Substitutions in a nanobody designed against methylenetetrahydrofolate reductase

The target is methylenetetrahydrofolate reductase from Actinomycetota: MNATDNTAAHAHASNVAMAIAMQRVGVEPILQVVCRDKNRIAQQADIMGAALHGVENICCLTGDDVTAGDEPEARRVFDLDGPQLVRLANSLKEGRYLSGRKIDPAPSLVIGAVENPATHPLDYRAQRAAKKILAGARFLQLQICYHPERLEAFVAALHLNGFTDKCAILPTVVAVKGPGPLRFMDSSVPGISVPTETIARVADADDSAEEAYQLVLEQCQHALALPGVRGLHLTDFRKDGSMSRLCTDLGIRPRSDRESRANDFALAN

The starting nanobody, numbered sequentially, is: QLQLVESGGGLVQAGGSMRLSCAASRNFNRFIYGWHRQAPGKQRELVAKIVLSVTKYADSVKGRFTISRDNTKNTVYLQMNSLKVEDTAVYYCAADSRAGDWAYWGQGTQVTVSS

The two are predicted to dock like this:
Amino acid sequence: MNATDNTAAHAHASNVAMAIAMQRVGVEPILQVVCRDKNRIAQQADIMGAALHGVENICCLTGDDVTAGDEPEARRVFDLDGPQLVRLANSLKEGRYLSGRKIDPAPSLVIGAVENPATHPLDYRAQRAAKKILAGARFLQLQICYHPERLEAFVAALHLNGFTDKCAILPTVVAVKGPGPLRFMDSSVPGISVPTETIARVADADDSAEEAYQLVLEQCQHALALPGVRGLHLTDFRKDGSMSRLCTDLGIRPRSDRESRANDFALAN
Amino acid sequence: QLQLVESGGGLVQAGGSMRLSCAASRNFNRFIYGWHRQAPGKQRELVAKIVLSVTKYADSVKGRFTISRDNTKNTVYLQMNSLKVEDTAVYYCAADSRAGDWAYWGQGTQVTVSS
Repeated sequence: MNATDNTAAHAHASNVAMAIAMQRVGVEPILQVVCRDKNRIAQQADIMGAALHGVENICCLTGDDVTAGDEPEARRVFDLDGPQLVRLANSLKEGRYLSGRKIDPAPSLVIGAVENPATHPLDYRAQRAAKKILAGARFLQLQICYHPERLEAFVAALHLNGFTDKCAILPTVVAVKGPGPLRFMDSSVPGISVPTETIARVADADDSAEEAYQLVLEQCQHALALPGVRGLHLTDFRKDGSMSRLCTDLGIRPRSDRESRANDFALAN
Repeated sequence: QLQLVESGGGLVQAGGSMRLSCAASRNFNRFIYGWHRQAPGKQRELVAKIVLSVTKYADSVKGRFTISRDNTKNTVYLQMNSLKVEDTAVYYCAADSRAGDWAYWGQGTQVTVSS
């Protein structure tokens, strides 16, 4: 489960505090660290502080520009770019601050990053992902993609070049209940487009909630069948208990604390 | 248990064209497929590989050879154009679920390019 860092450049409660709160209630958090709002000093402090409380999963991302948010006059930081932030987290994992100062004991970290497989040119997105993997990313959360051919080409490029052996590729699937969330993502979320026929399929069905479920199941099946995919990142916008049904229909055995872990990962065997 | 069967080899004059086929016995989409060749007295070399829509070629064949697949027939093709005497070899289809290793092999098909 992601502890987001000021999503969409809007001010929110501290992601570090949220990750620690998740840890305390038995949810395994992923601390998101963005380039936009903090310099390398603050980023190292946040990762080390969260690690003191047993937060191990770090996801590095660039973040939206401040002009997209509710404080457009805020000065953006961007001290490091995405791959540099991955390298920073990897240095901490190896027991050193960026300055070279030793950390004893080194924190136990699992470092990841994000990419959007739908953005052209495809070669550029695969190349950016490869740079993050070489910098130390061991999981890659992919933005939800409603264009299966773009997702396929992105994953195949990484797989053919051997990057999927070292890095878990985790496509996102959003469990929607109707056409409203699809329209919202198409119109309002940068980097997401939803084909008109996909929206119409759900909107025009006799039972939109069931048709939306079938769309979600198909997306999960497609993503898990791609060579080099190790699991899924599931986001539950239905909130109707259908995640259990989805795991059964995919043939995936849940973990003992399924709601806290299976929503973030699903592996095909 | 994946079985690979090559066909389409034979004799062709230099400058000519030929298409090789590799039929796979079962579920096609999860494998990386590669065409390899072995000339007499030489080591086997990778010529081309494909997964889904993404391809990669050896420098010696770029622009002349095209690897492709037909998912409905579970078949991988190698279209060879502008053939040279140096392309004479036994051509093998191979597959693996991972890059860099080849777990499954066909028995090969001879391609002979005469001058």

All structures and binding outcomes here are computed predictions, not measurements.

The first step, V54M in the binder's CDR2, is disfavored by the calculation. Val54 rests against the target's helical residues Ala156 and Leu160. Methionine keeps both and also reaches target Leu122 and Ala153, while target His159 trades binder Ile32 for Val51 and Ala99. These contacts do not readily explain the decline. The starting design remains the parent sequence, the best so far, on which each step builds.

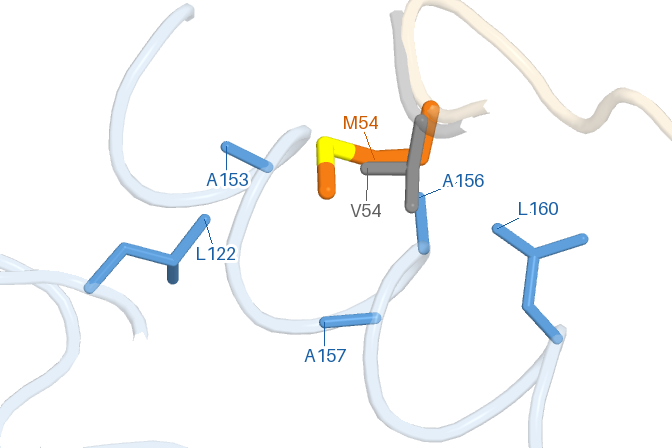
V54M, with the old side chain gray, the new one orange, and target residues including Leu122, Ala153, Ala156 and Leu160 blue. Dashes in these pictures mark polar contacts in a single prediction; only those that persist from model to model count as bonds in the text.

K56S, also in CDR2, is strongly disfavored. Lys56 hydrogen-bonds to target Asn161, and serine is probably too short to span that gap. The variant has no reliable predicted placement on the target.

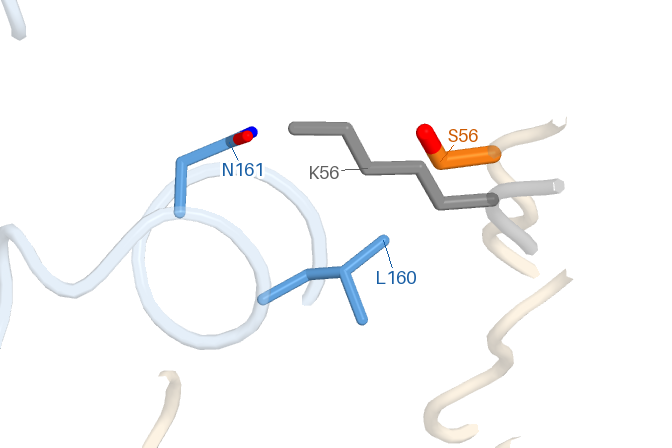
K56S beside target Leu160 and Asn161.

Next come L52I and T55D in CDR2, a pair the calculation strongly disfavors. Leu52 lies against target Glu152, Ala156 and Pro227, whereas Thr55 only grazes target Leu160. The variant's binding mode is uncertain. Isoleucine's branching near the backbone or aspartate's charge could be responsible, but neither is tested alone.

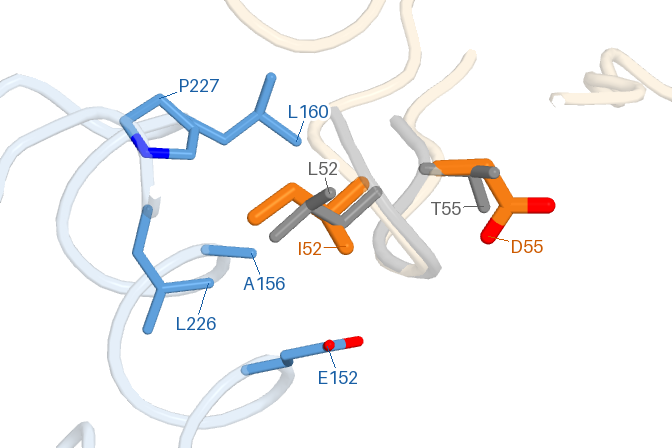
L52I and T55D, overlaid on the earlier design's pose, near target Glu152, Ala156, Leu160 and Pro227.

R30K in CDR1 leaves the calculation essentially indifferent, and the parent sequence stays. Like arginine, lysine hydrogen-bonds to the backbone of target Leu224 and Ala225 and leans on Ala225. Either long, positively charged donor appears to serve.

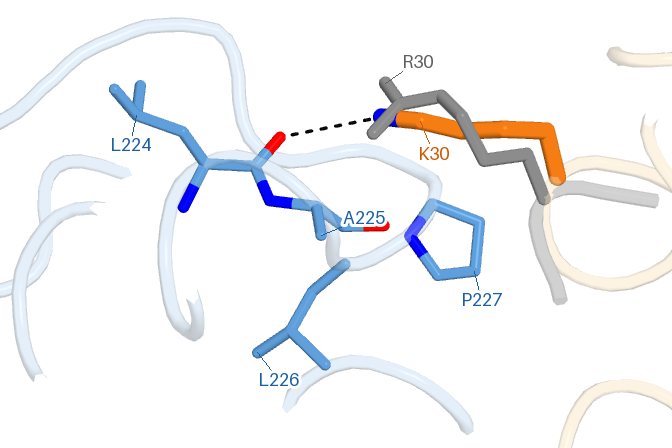
R30K with target Leu224, Ala225, Leu226 and Pro227.

Combining R30K with A99L in CDR3 is strongly disfavored, and no dependable complex emerges. Since R30K alone is neutral, suspicion falls on leucine. Ala99 sits at the edge of contact with target His159, Leu160, Gly162 and Asp165, where there may be little room for more bulk.

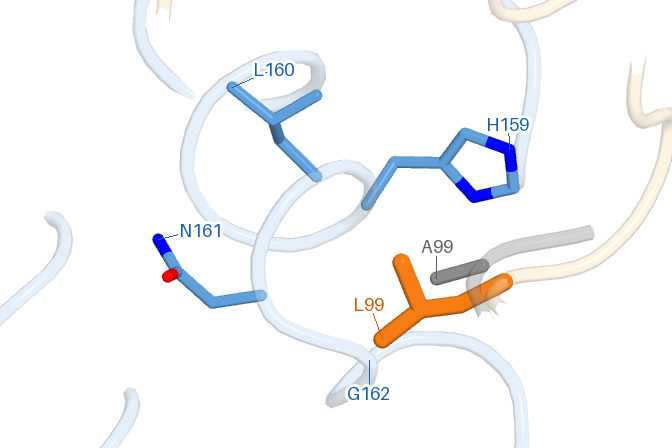
A99L with target His159, Leu160, Asn161 and Gly162.

V54F in CDR2 is disfavored by the calculation. The ring keeps target Ala156 and gains Glu152 and Ala153, but leaves Leu160. Binder Leu52 also loses target Ala156, and target His159 loses its contact with binder Ile32 and its hydrogen bond from the Ser97 backbone, though it gains Ala99. The losses seem to outweigh the gains.

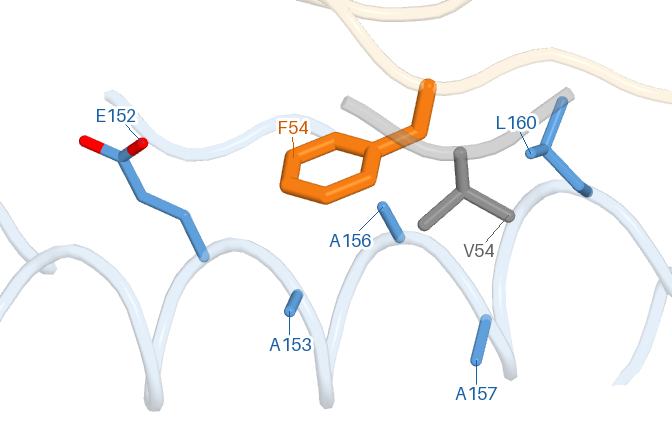
V54F against target Glu152, Ala153, Ala156 and Leu160.

With K49Q and V51Y together in CDR2, the design is strongly disfavored and cannot be placed with confidence. Lys49 touches target Leu160 and hydrogen-bonds to its backbone, while Val51 nestles among target Ala156, Leu160 and Pro227. Glutamine may lack the reach, or tyrosine may overfill this nonpolar patch.

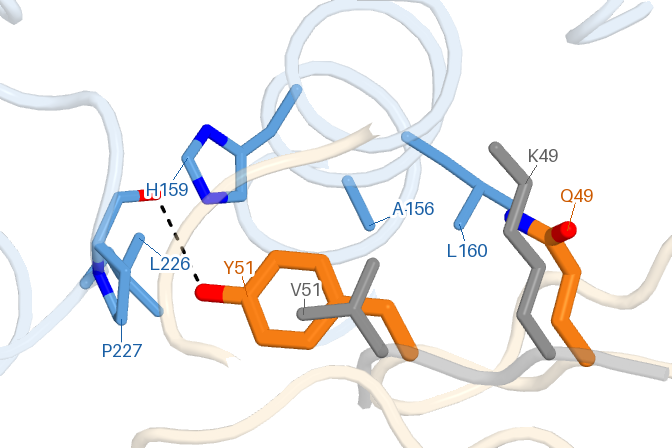
K49Q and V51Y near target Ala156, His159, Leu160 and Pro227.

The single substitution V51K is strongly disfavored, yielding no trustworthy arrangement of the two proteins. Replacing the compact valine would put a long, charged side chain against target Ala156, Leu160 and Pro227, which probably cannot compensate for stripping water from the charge.

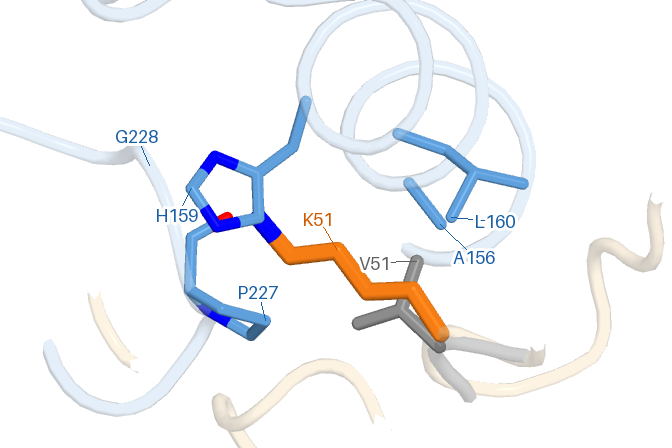
V51K, overlaid on the earlier design's pose, near target Ala156, His159, Leu160 and Pro227.

F28D in CDR1 and G100T in CDR3 are together favored by the calculation, and both enter the parent sequence. Position 28 has no consistent target contact before or after. Gly100 has none either, but Thr100 hydrogen-bonds to Asp165 in a target loop through both backbone and side chain. Binder Ala99 gains target His159, and binder Arg30 gains target Pro227 while losing its bond to Leu224. A hydroxyl suits a carboxylate, making threonine a plausible contributor, although neither substitution is isolated.

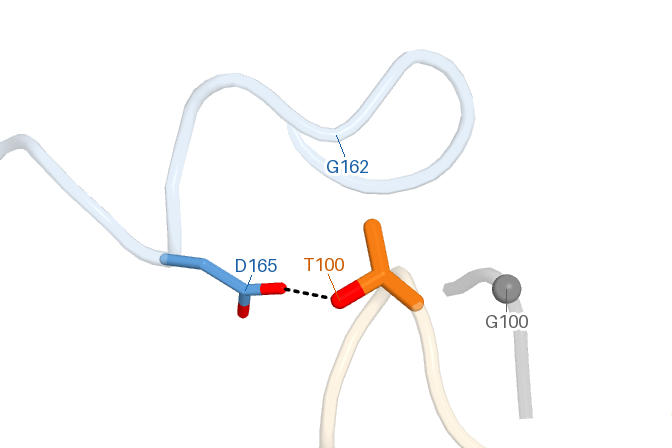
G100T beside target Gly162 and Asp165.

A99R in CDR3 is disfavored relative to this new parent sequence. Ala99 now fits against target His159 and Gly162, with a backbone hydrogen bond to Asp165. Arginine holds no lasting contact, and the bonds from binder Ser97 to His159 and from the Thr100 side chain to Asp165 disappear, though binder Val54 gains target Ala153. As with leucine, bulk may keep CDR3 from seating closely.

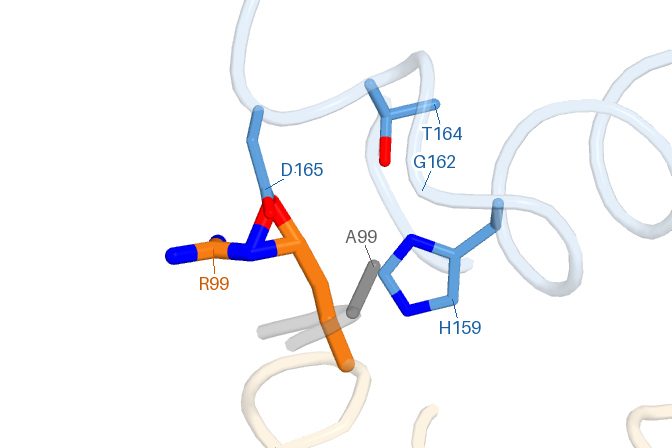
A99R with target His159, Gly162, Thr164 and Asp165.

The next step makes V54F in the current parent sequence, where it is favored and carried forward. As before, the ring exchanges target Leu160 for Glu152 and Ala153 while keeping Ala156. Binder Leu52 again loses Ala156, and binder Ser97 its bond to His159. The ring's contacts therefore do not explain the reversal. Perhaps the added CDR3 bonds to target Asp165 make those losses affordable. A substitution's value can depend on the rest of the sequence.

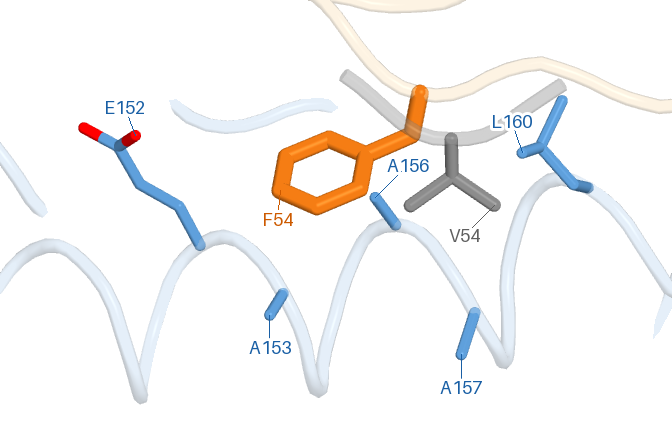
V54F against target Glu152, Ala153, Ala156 and Leu160.

Pairing I32S in CDR1 with L52Y in CDR2 gives a strongly disfavored design whose placement is unresolved. In the parent sequence, Ile32 covers target Leu160, and Leu52 meets target Glu152 and Pro227. Serine would remove nonpolar surface and tyrosine might crowd the site, so either could be at fault.

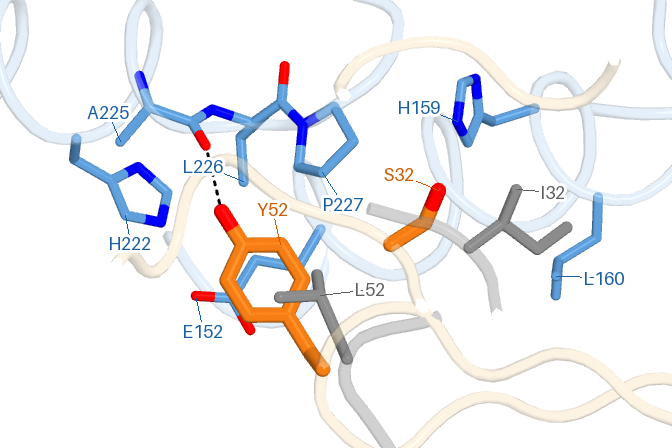
I32S and L52Y near target Glu152, His159, Leu160 and Pro227.

R30S in CDR1 is strongly disfavored by the calculation. Arg30 lies along target Ala225 and Pro227, whereas serine meets target Glu149 as the nanobody shifts. Binder Ile32 loses target Leu160, and binder Leu52 loses target Glu152. Given the earlier tolerance of lysine, a long, positive side chain here seems to help hold the orientation.

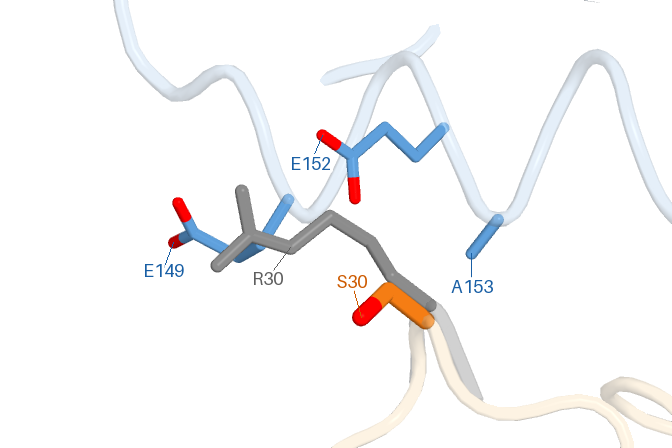
R30S, with the old binder overlaid on the new pose, near target Glu149, Glu152 and Ala153.

S97T in CDR3 is favored and joins the parent sequence. Ser97 only brushes target His159, while Thr97 restores the backbone hydrogen bond lost with V54F. Because the bond comes from the binder's main chain, threonine's extra methyl group may act indirectly, by steadying the loop.

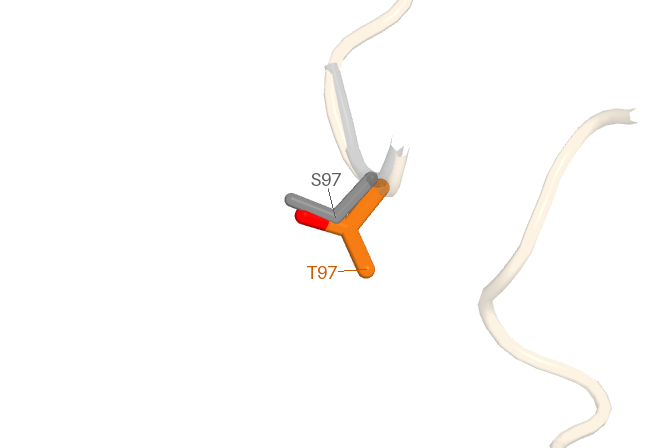
S97T, with no target residue close enough to be drawn.

The best design carries F28D, V54F, S97T and G100T. The calculation strongly favors it over the start and predicts its interface with confidence. Its sequence is: QLQLVESGGGLVQAGGSMRLSCAASRNDNRFIYGWHRQAPGKQRELVAKIVLSFTKYADSVKGRFTISRDNTKNTVYLQMNSLKVEDTAVYYCAADTRATDWAYWGQGTQVTVSS

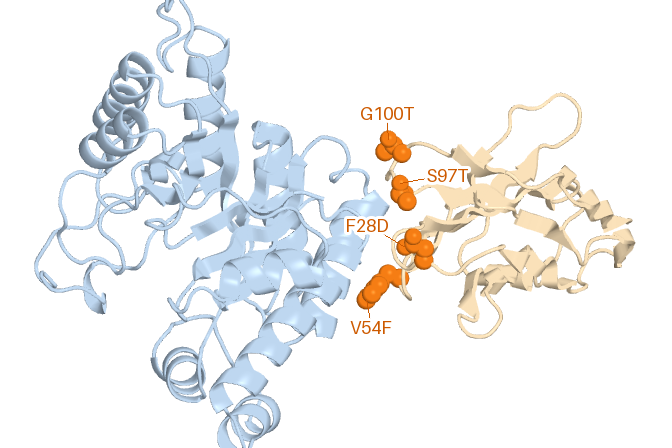
The whole final complex, with the target pale blue, the binder pale orange, and side chains that differ from the start as orange spheres.

Against this target, the predictions favor nonpolar coverage of Ala156, Leu160 and Pro227 by binder Ile32, Val51 and Leu52. Long, positive binder side chains surround that patch: Arg30 at target Ala225 and Pro227, Lys49 at the Leu160 backbone, and Lys56 at Asn161. In CDR3, they favor Thr97, a small Ala99 and Thr100, which supply hydrogen bonds to target His159 and Asp165. Binder Phe54 adds an aromatic face against the target helix, but is favored only once F28D and G100T are present. The predictions argue against shortening binder positions 30 or 56 to serine, placing lysine at 51, or adding bulk at 99 and, on less direct evidence from paired substitutions, against disturbing positions 32, 49 and 52.